A glutamate projecting from a helix of bacterial arsenate reductase (the glutaredoxin-dependent type) was the most distinctive residue of the site considered here. In the starting design, a nanobody of 112 residues, arginines and tyrosines from the second binding loop, CDR2, gathered around its carboxylate. All structures and binding changes described here were predicted by computation, and none was observed in an experiment.

Target sequence: MIKIYHNPRCQKSRTALAYVEERDENIEVVEYLKNPPTAKELKEVLQLLKMKPMDIIRKKETLYIDSYKDKEFTDAQWISILAEHPVLIERPILINKNKAVIARDEATLKSF

Starting nanobody: EVQLVESGGGLVQAGGSLRLSCVASGITLSTNYMAWYRQPPGNERDWVATIYRRYIFYADSVKGRFTVSRDNAKNTLYLQMNSLEPEDTATYYCWDDKNKIWGQGTLVTVSS

Here is the predicted structure of the unmutated complex.
């Protein structure tokens, strides 16, 4: 089972879905902008990614720049912010039972 | 040579239905990312829907009213449009993401 946090308008997200689909994997597609992960789910994903919440923020987003840049929050607070504002979550994220990656380049995608 | 030819546009009253067709040649559309876009008069092209193998994604504005399907034997992509509104007035385009090819478009006009 592979889960992908997918944005169909994002080329890198489309490339990642095609990659795992072509390998006949059992795939769950989550359109995270429509069905955002809960704070609990994000915490689990971050553990599999071995990343801090700050590492998965799309820092070019206007919402981040205007409302969150230069502010200090705990990891738990950042997770809550990401759950409330899924546009801030970097994509795509590929997840299986053992690991997760943010598959934004070919090398990362192929390592999964 | 890759070609996409849309048809089925026309004038329809609000609340009505139309089915658009996109006939593809030079590709096998069943394995490509294919999309429908629309361009309202005087505006930019807006994403409507994407189909890739078994996956279908819709813009929020059309979800529940529009349905994408394909007929692999005829190499044809369809857009069934129900409950049409004047805001759906646009030229509708078929898009092949792999080859970066548009069709010529088919005009849909929804009168109130």
């Amino acid at each position: 089972m592979i889960k992908i946090y997918h944005n169909p308008r994002c080329q890198k997200s489309r490339t990642a879905l095609a990659y795992v689909e072509e390998r006949d994997e059992n795939i769950e597609v989550v359109e995270y902008l429509k069905n955002p992960p809960t704070a609990k789910e994000l915490k689990e994903v971050l553990q599999l990614l071995k990343m801090k919440p700050m590492d998965i923020i799309r820092k070019k987003e206007t919402l981040y720049i205007d409302s969150y840049k230069d502010k200090e929050f705990t990891d738990a607070q950042w997770i809550s912010i990401l759950a409330e504002h899924p546009v801030l979550i970097e994509r795509p994220i590929l997840i299986n039972k053992n690991k997760a990656v943010i598959a934004r380049d070919e090398a990362t995608l192929k390592s999964f | 040579e890759v070609q996409l030819v849309e048809s089925g546009g026309g004038l329809v009253q609000a609340g009505g239905s139309l089915r658009l067709s996109c006939v593809a040649s030079g590709i096998t559309l069943s394995t490509n990312y294919m999309a429908w876009y629309r361009q309202p008069p005087g505006n930019e092209r807006d994403w409507v829907a994407t189909i890739y193998r078994r996956y279908i994604f819709y813009a929020d504005s059309v979800k529940g009213r529009f349905t994408v399907s394909r007929d692999n034997a005829k190499n044809t992509l369809y857009l069934q449009m129900n409950s049409l509104e004047p805001e759906d007035t646009a030229t509708y385009y078929c898009w092949d993401d792999k080859n970066k090819i548009w069709g010529q478009g088919t005009l849909v006009t929804v009168s109130s």

Residues are numbered sequentially along each chain, without an antibody numbering scheme. The glutamate, target Glu21, met binder Tyr52, Arg53, Arg54 and Tyr55. On the same helix, target Arg14 contacted binder Tyr33 and Asp97. Binder Phe57 lay against the neighbouring strands, while the nanobody's framework reached the target's loops. This design was the initial reference, and a candidate replaced the reference only if it was predicted to bind better.

The first candidate combined Phe57Asp with Asp97Tyr and was predicted to engage the target far less strongly than the reference did. Binder Phe57 had rested against target His6, Pro8, Val29 and Glu31, and Asp97 in CDR3 had formed a salt bridge with target Arg14. The candidate could not be placed reliably on the target. A carboxylate near Glu31 and the loss of the salt bridge were both plausible causes.

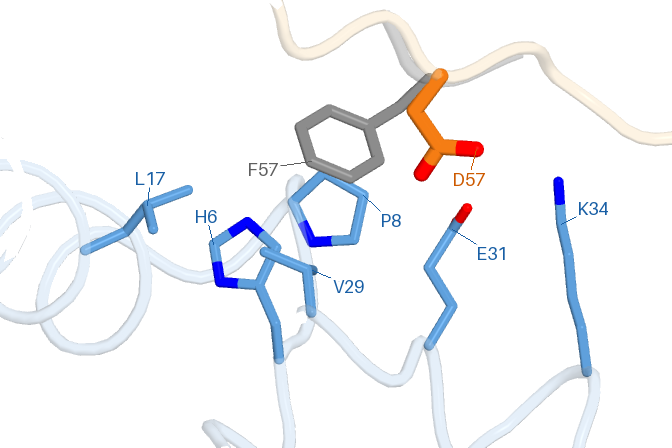
Phe57Asp is laid onto the reference pose near target His6, Pro8, Val29 and Glu31, with the old side chain gray, the new one orange and target residues blue. These views use one predicted model apiece and draw its polar contacts as dashes; only those that persist from model to model count as bonds in the text.

The Tyr33Ile and Tyr52Glu candidate was expected to bind much less avidly than the reference. Tyr33 in CDR1 had leaned on target Arg14 and hydrogen-bonded to its backbone, while binder Tyr52 had covered target Ala18 and Glu21. No dependable binding geometry emerged. The new glutamate may have been repelled by Glu21, but its effect could not be separated from the loss of the ring at position 33.

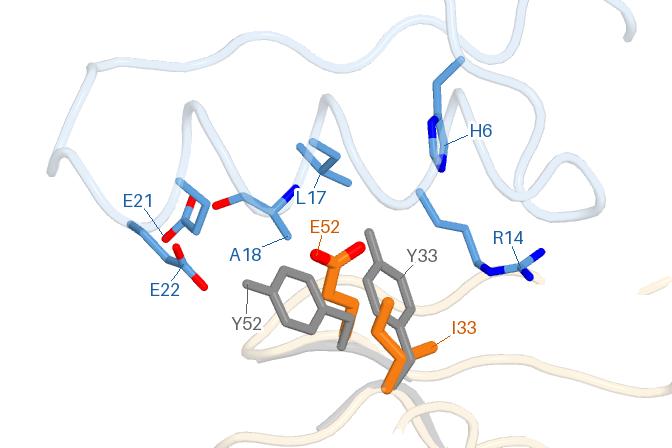
Tyr33Ile and Tyr52Glu are overlaid on the reference pose beside target Arg14, Ala18 and Glu21.

With the reference as the baseline, Arg54Lys together with Phe57Gln sharply lowered predicted affinity. Binder Arg54 had made a salt bridge with target Glu21, and the contacts of the new side chains were uncertain. Lysine kept the positive charge, whereas glutamine put a polar amide in place of an aromatic ring. The latter was the greater chemical change, although either could have been responsible.

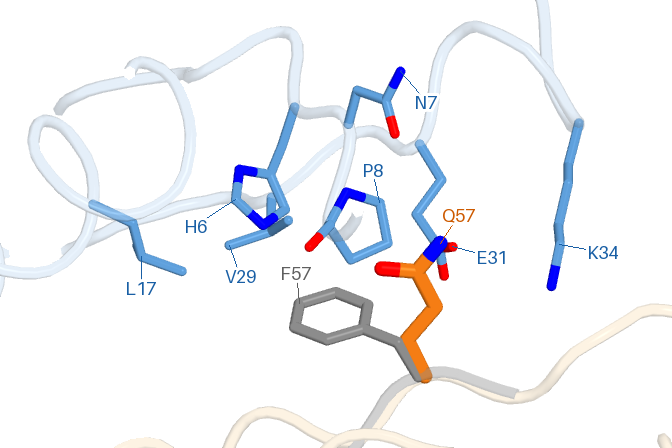
Phe57Gln is superimposed on the reference pose among target His6, Pro8, Val29 and Glu31.

The candidate carrying Tyr55Arg and Phe57Trp engaged the target, in the model, far less strongly than the reference did. Binder Tyr55 had touched target Leu17 and Val29 while hydrogen-bonding to Glu21, so it suited a border between nonpolar and charged surface. The candidate's orientation was unresolved. Arginine might have matched the charge but served the nonpolar part poorly, and tryptophan might have been too bulky.

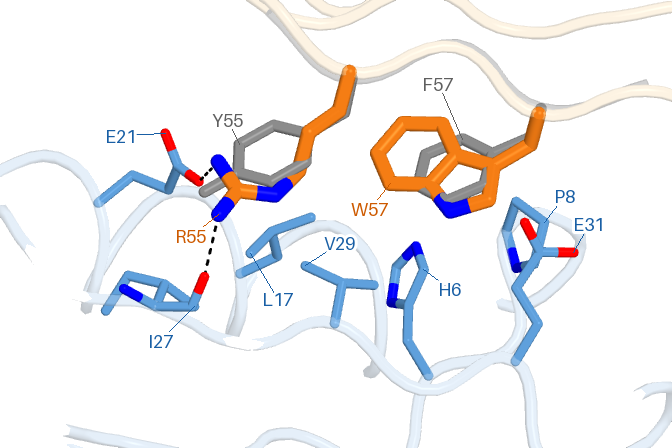
Tyr55Arg and Phe57Trp are shown with target His6, Pro8, Leu17, Glu21 and Val29.

The Tyr33Phe candidate was predicted to bind far less avidly than the reference. This edit removed only a hydroxyl group, and with it the side chain's ability to hydrogen-bond to the backbone of target Arg14. Even so, no convincing complex was obtained, which suggested that the hydroxyl mattered in this sequence background.

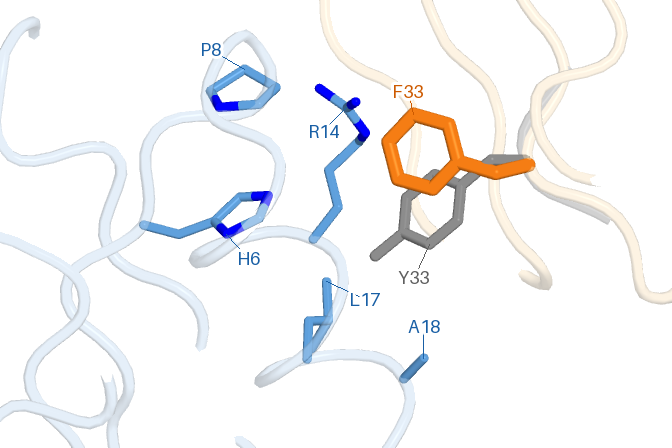
Tyr33Phe is laid onto the reference pose next to target Arg14, Leu17 and Ala18.

Relative to the reference, Phe57Ile greatly reduced computed affinity. The ring's contacts with target His6, Pro8, Val29 and Glu31 gave way to no well-defined arrangement. Because isoleucine is also hydrophobic, this single edit implied that nonpolar character was insufficient. A short, branched side chain probably could not cover the surface as a flat ring did.

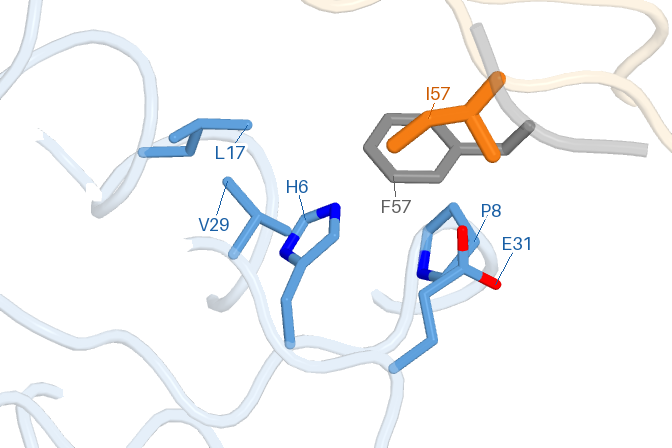
Phe57Ile is shown against target His6, Pro8, Leu17, Val29 and Glu31.

The Arg53Gly and Tyr58Trp candidate was modelled as engaging the target much less strongly than the reference did. Binder Arg53 had lain against target Glu21 and paired with its charge, while binder Tyr58 had made a backbone hydrogen bond to target Lys34. The new contacts could not be assigned. Glycine removed the charge and may have loosened the loop; tryptophan could in principle keep a backbone bond, but its bulk may also have interfered.

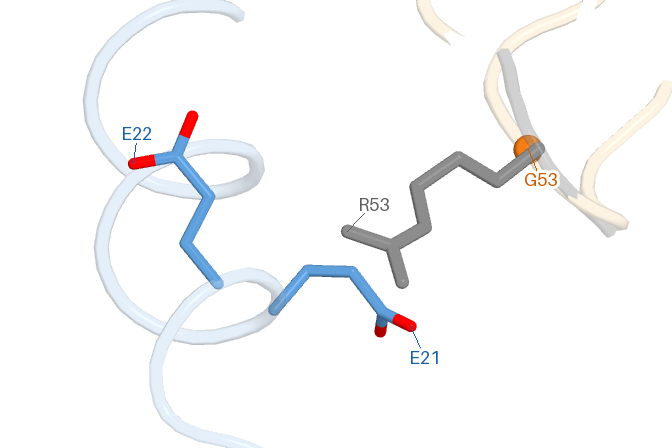
Arg53Gly is overlaid on the reference pose near target Glu21 and Glu22.

The Arg53Lys candidate was expected to bind more avidly than the reference. Lysine still rested on target Glu21, but its salt bridge went to the adjacent Glu22. Since binder Arg54 already paired with Glu21, the edit may have distributed positive charge more usefully along this acidic stretch of helix. The candidate became the reference.

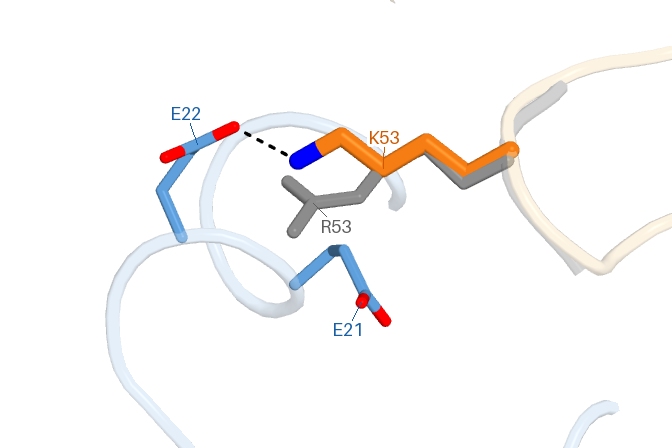
Arg53Lys is shown beside target Glu21 and Glu22.

Against this new baseline, Met34Ile left predicted affinity about where it was. Neither side chain at this CDR1 position made a lasting contact with the target. Elsewhere, binder Tyr52 gained a contact with target Leu17, without evident benefit. The reference kept its methionine.

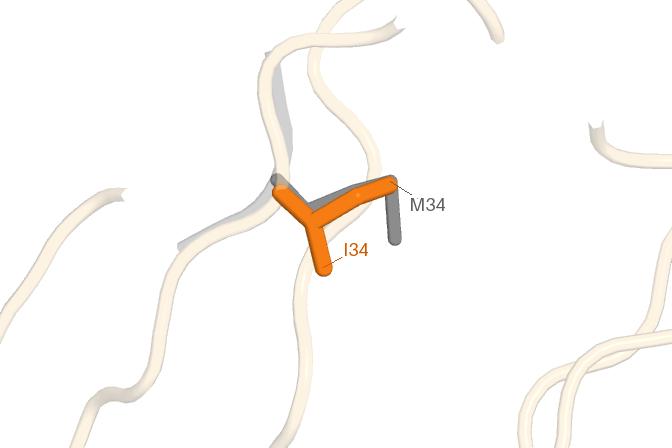
Met34Ile is shown with no target residue close enough to be drawn.

The Ile56Lys and Lys98Ala candidate was predicted to engage the target more strongly than the reference did. Neither position 56 in CDR2 nor position 98 in CDR3 touched the target consistently, before or after, so direct contacts did not explain the gain. Neither edit could be credited alone, and both joined Lys53 in the reference.

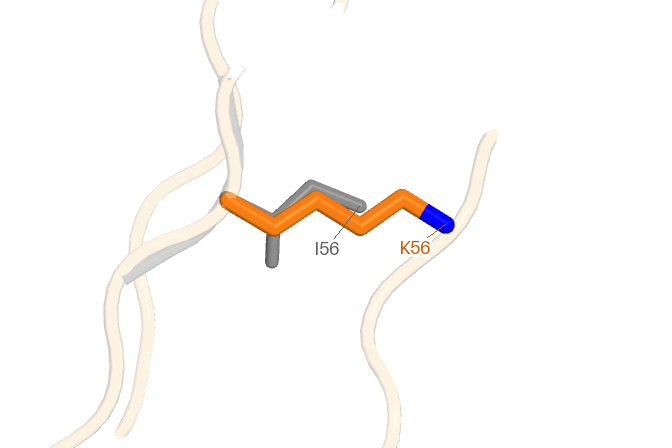
Ile56Lys is shown without target residues, none being near enough to draw.

The Tyr52Gly and Tyr55Thr candidate was expected to bind far less avidly than the updated reference. By then both binder tyrosines lay against target Leu17 and Glu21, with Tyr52 also reaching Ala18 and Tyr55 reaching Val29. The candidate had no trustworthy placement. Its much smaller residues presumably left this surface uncovered, and threonine was probably too short to keep the hydrogen bond to Glu21.

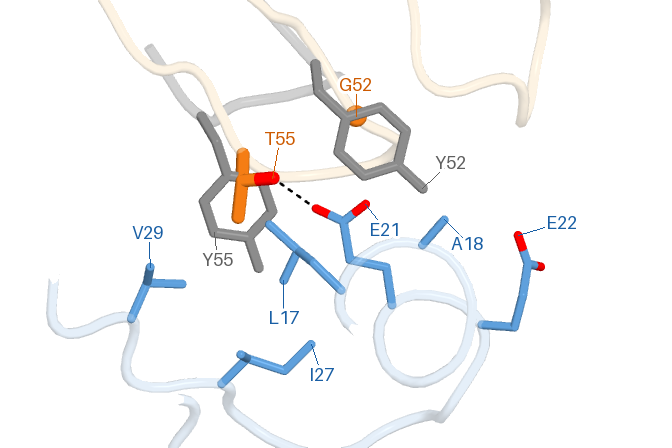
Tyr52Gly and Tyr55Thr are shown with target Leu17, Ala18, Glu21 and Val29.

Compared with the reference, Phe57Tyr plus Asp97Thr lowered computed affinity by a wide margin. The resulting complex was too uncertain to interpret. Tyrosine kept the ring but added a hydroxyl that the patch around target Pro8 and Val29 might not have accommodated, while threonine could not form the salt bridge to target Arg14. The pair therefore did not show whether tyrosine alone would be tolerated.

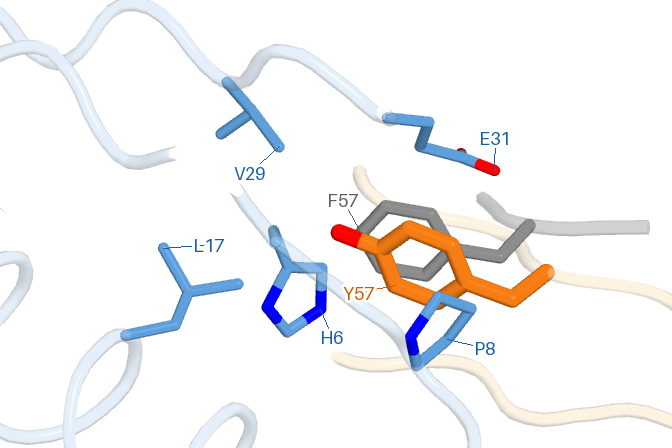
Phe57Tyr is shown among target His6, Pro8, Val29 and Glu31.

The Tyr55Leu candidate engaged the target, by prediction, far less strongly than the reference did. No reliable contacts replaced those of the tyrosine. Leucine offered a nonpolar surface for target Leu17 and Val29, but it had neither the ring nor a hydroxyl for Glu21. One or both of these features apparently mattered.

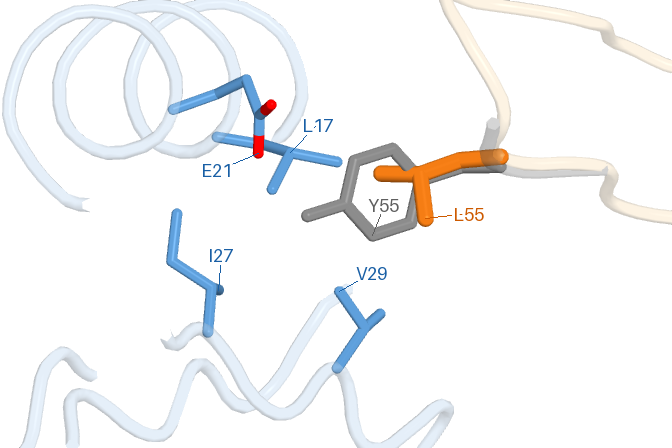
Tyr55Leu is superimposed on the reference pose near target Leu17, Glu21, Ile27 and Val29.

The Phe57Met candidate was predicted to bind much less avidly than the reference. Methionine is flexible and can often stand in for phenylalanine, yet the model found no settled fit to the target. Together with the isoleucine result, this suggested that the surface formed by target His6, Pro8, Val29 and Glu31 favored a rigid, flat partner.

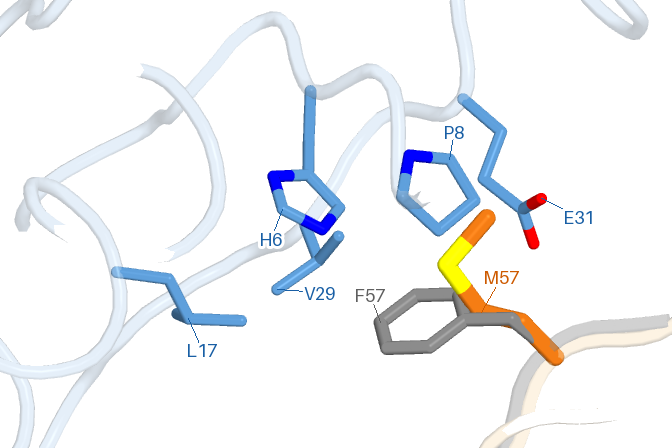
Phe57Met is laid onto the reference pose beside target His6, Pro8, Val29 and Glu31.

With the reference as the baseline, Tyr33Phe combined with Met34Ile raised predicted affinity. Binder Phe33 gave up the hydrogen bond to the backbone of target Arg14, but stayed against that residue and also reached Leu17. Binder Ile34 made no persistent target contact. Both edits were carried forward.

Separately, Tyr33Phe had been strongly unfavorable and Met34Ile about neutral. Residue 34 usually points into a nanobody's core, so isoleucine may have adjusted CDR1 in a way that suited the neighbouring phenylalanine. However, the reference had also acquired Lys53, Lys56 and Ala98 since Tyr33Phe was tried alone, and these could have contributed to the reversal.

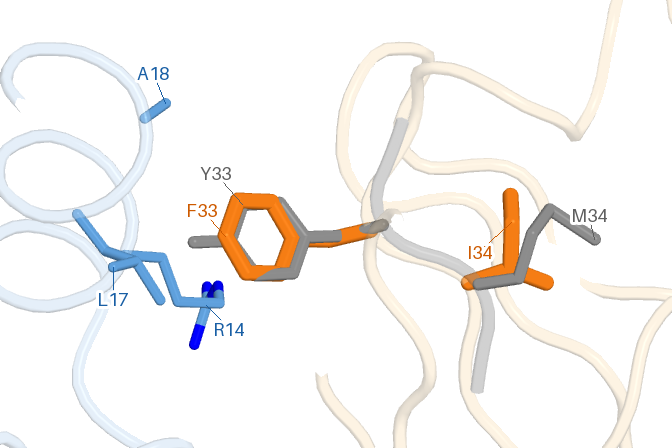
Tyr33Phe and Met34Ile are shown with target Arg14, Leu17 and Ala18.

The Phe33Met and Tyr55Arg candidate was computed to engage the target far less strongly than the new reference did. It exchanged the ring lying on target Arg14 and Leu17, and the ring spanning Leu17, Glu21 and Val29, for flexible chains. Its binding mode remained undetermined. Lost aromatic packing was a reasonable explanation, although neither edit was examined alone.

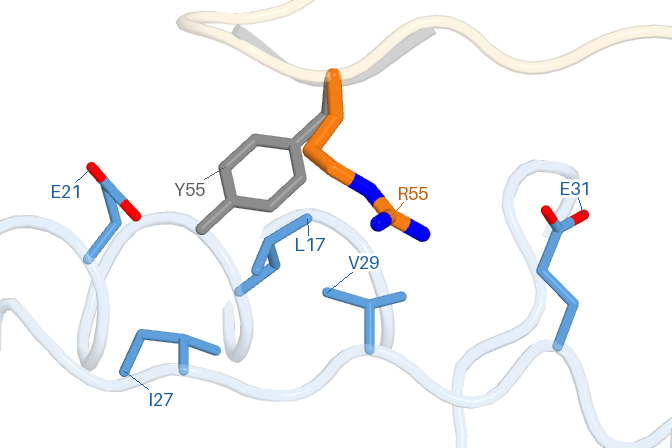
Tyr55Arg is overlaid on the reference pose near target Leu17, Glu21 and Val29.

The best design overall thus carried Tyr33Phe, Met34Ile, Arg53Lys, Ile56Lys and Lys98Ala. It was predicted to bind far better than the starting nanobody, with moderate confidence in the modelled interface.

Final nanobody: EVQLVESGGGLVQAGGSLRLSCVASGITLSTNFIAWYRQPPGNERDWVATIYKRYKFYADSVKGRFTVSRDNAKNTLYLQMNSLEPEDTATYYCWDDANKIWGQGTLVTVSS

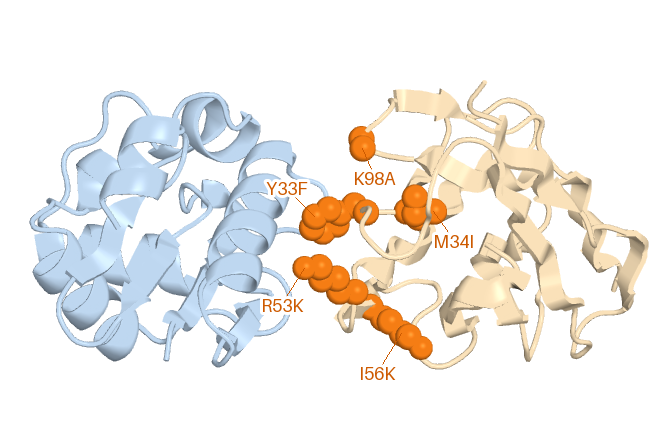
The final complex is shown with the target pale blue, the binder pale orange and the side chains that differ from the start as orange spheres.

For this target, the predictions favored a binder that laid aromatic rings across the helix and adjoining strands. The clearest cases were binder Phe57, over target His6, Pro8, Leu17, Val29 and Glu31, and binder Tyr55, which joined nonpolar packing to a hydrogen bond with Glu21. Single aliphatic replacements were strongly disfavored at both. Rings at binder positions 52 and 33 also appeared useful, although they were removed only in paired edits, and phenylalanine at 33 was favored only alongside Ile34 and the other retained edits.

Around these rings, the favored designs kept complementary charges: binder Arg54 at target Glu21, Asp97 at target Arg14 and Asp60 at target Lys34. Lysine was preferred to arginine at binder position 53, though its salt bridge to Glu22 did not persist in the final model. Framework Asp60 and Trp47, the latter resting on target Pro8 and Arg9, were never varied. The predictions argued for preserving these rings and charge pairs, for avoiding small, flexible or charged substitutes at the aromatic positions, and for seeking gains through conservative edits or positions just outside the contact surface.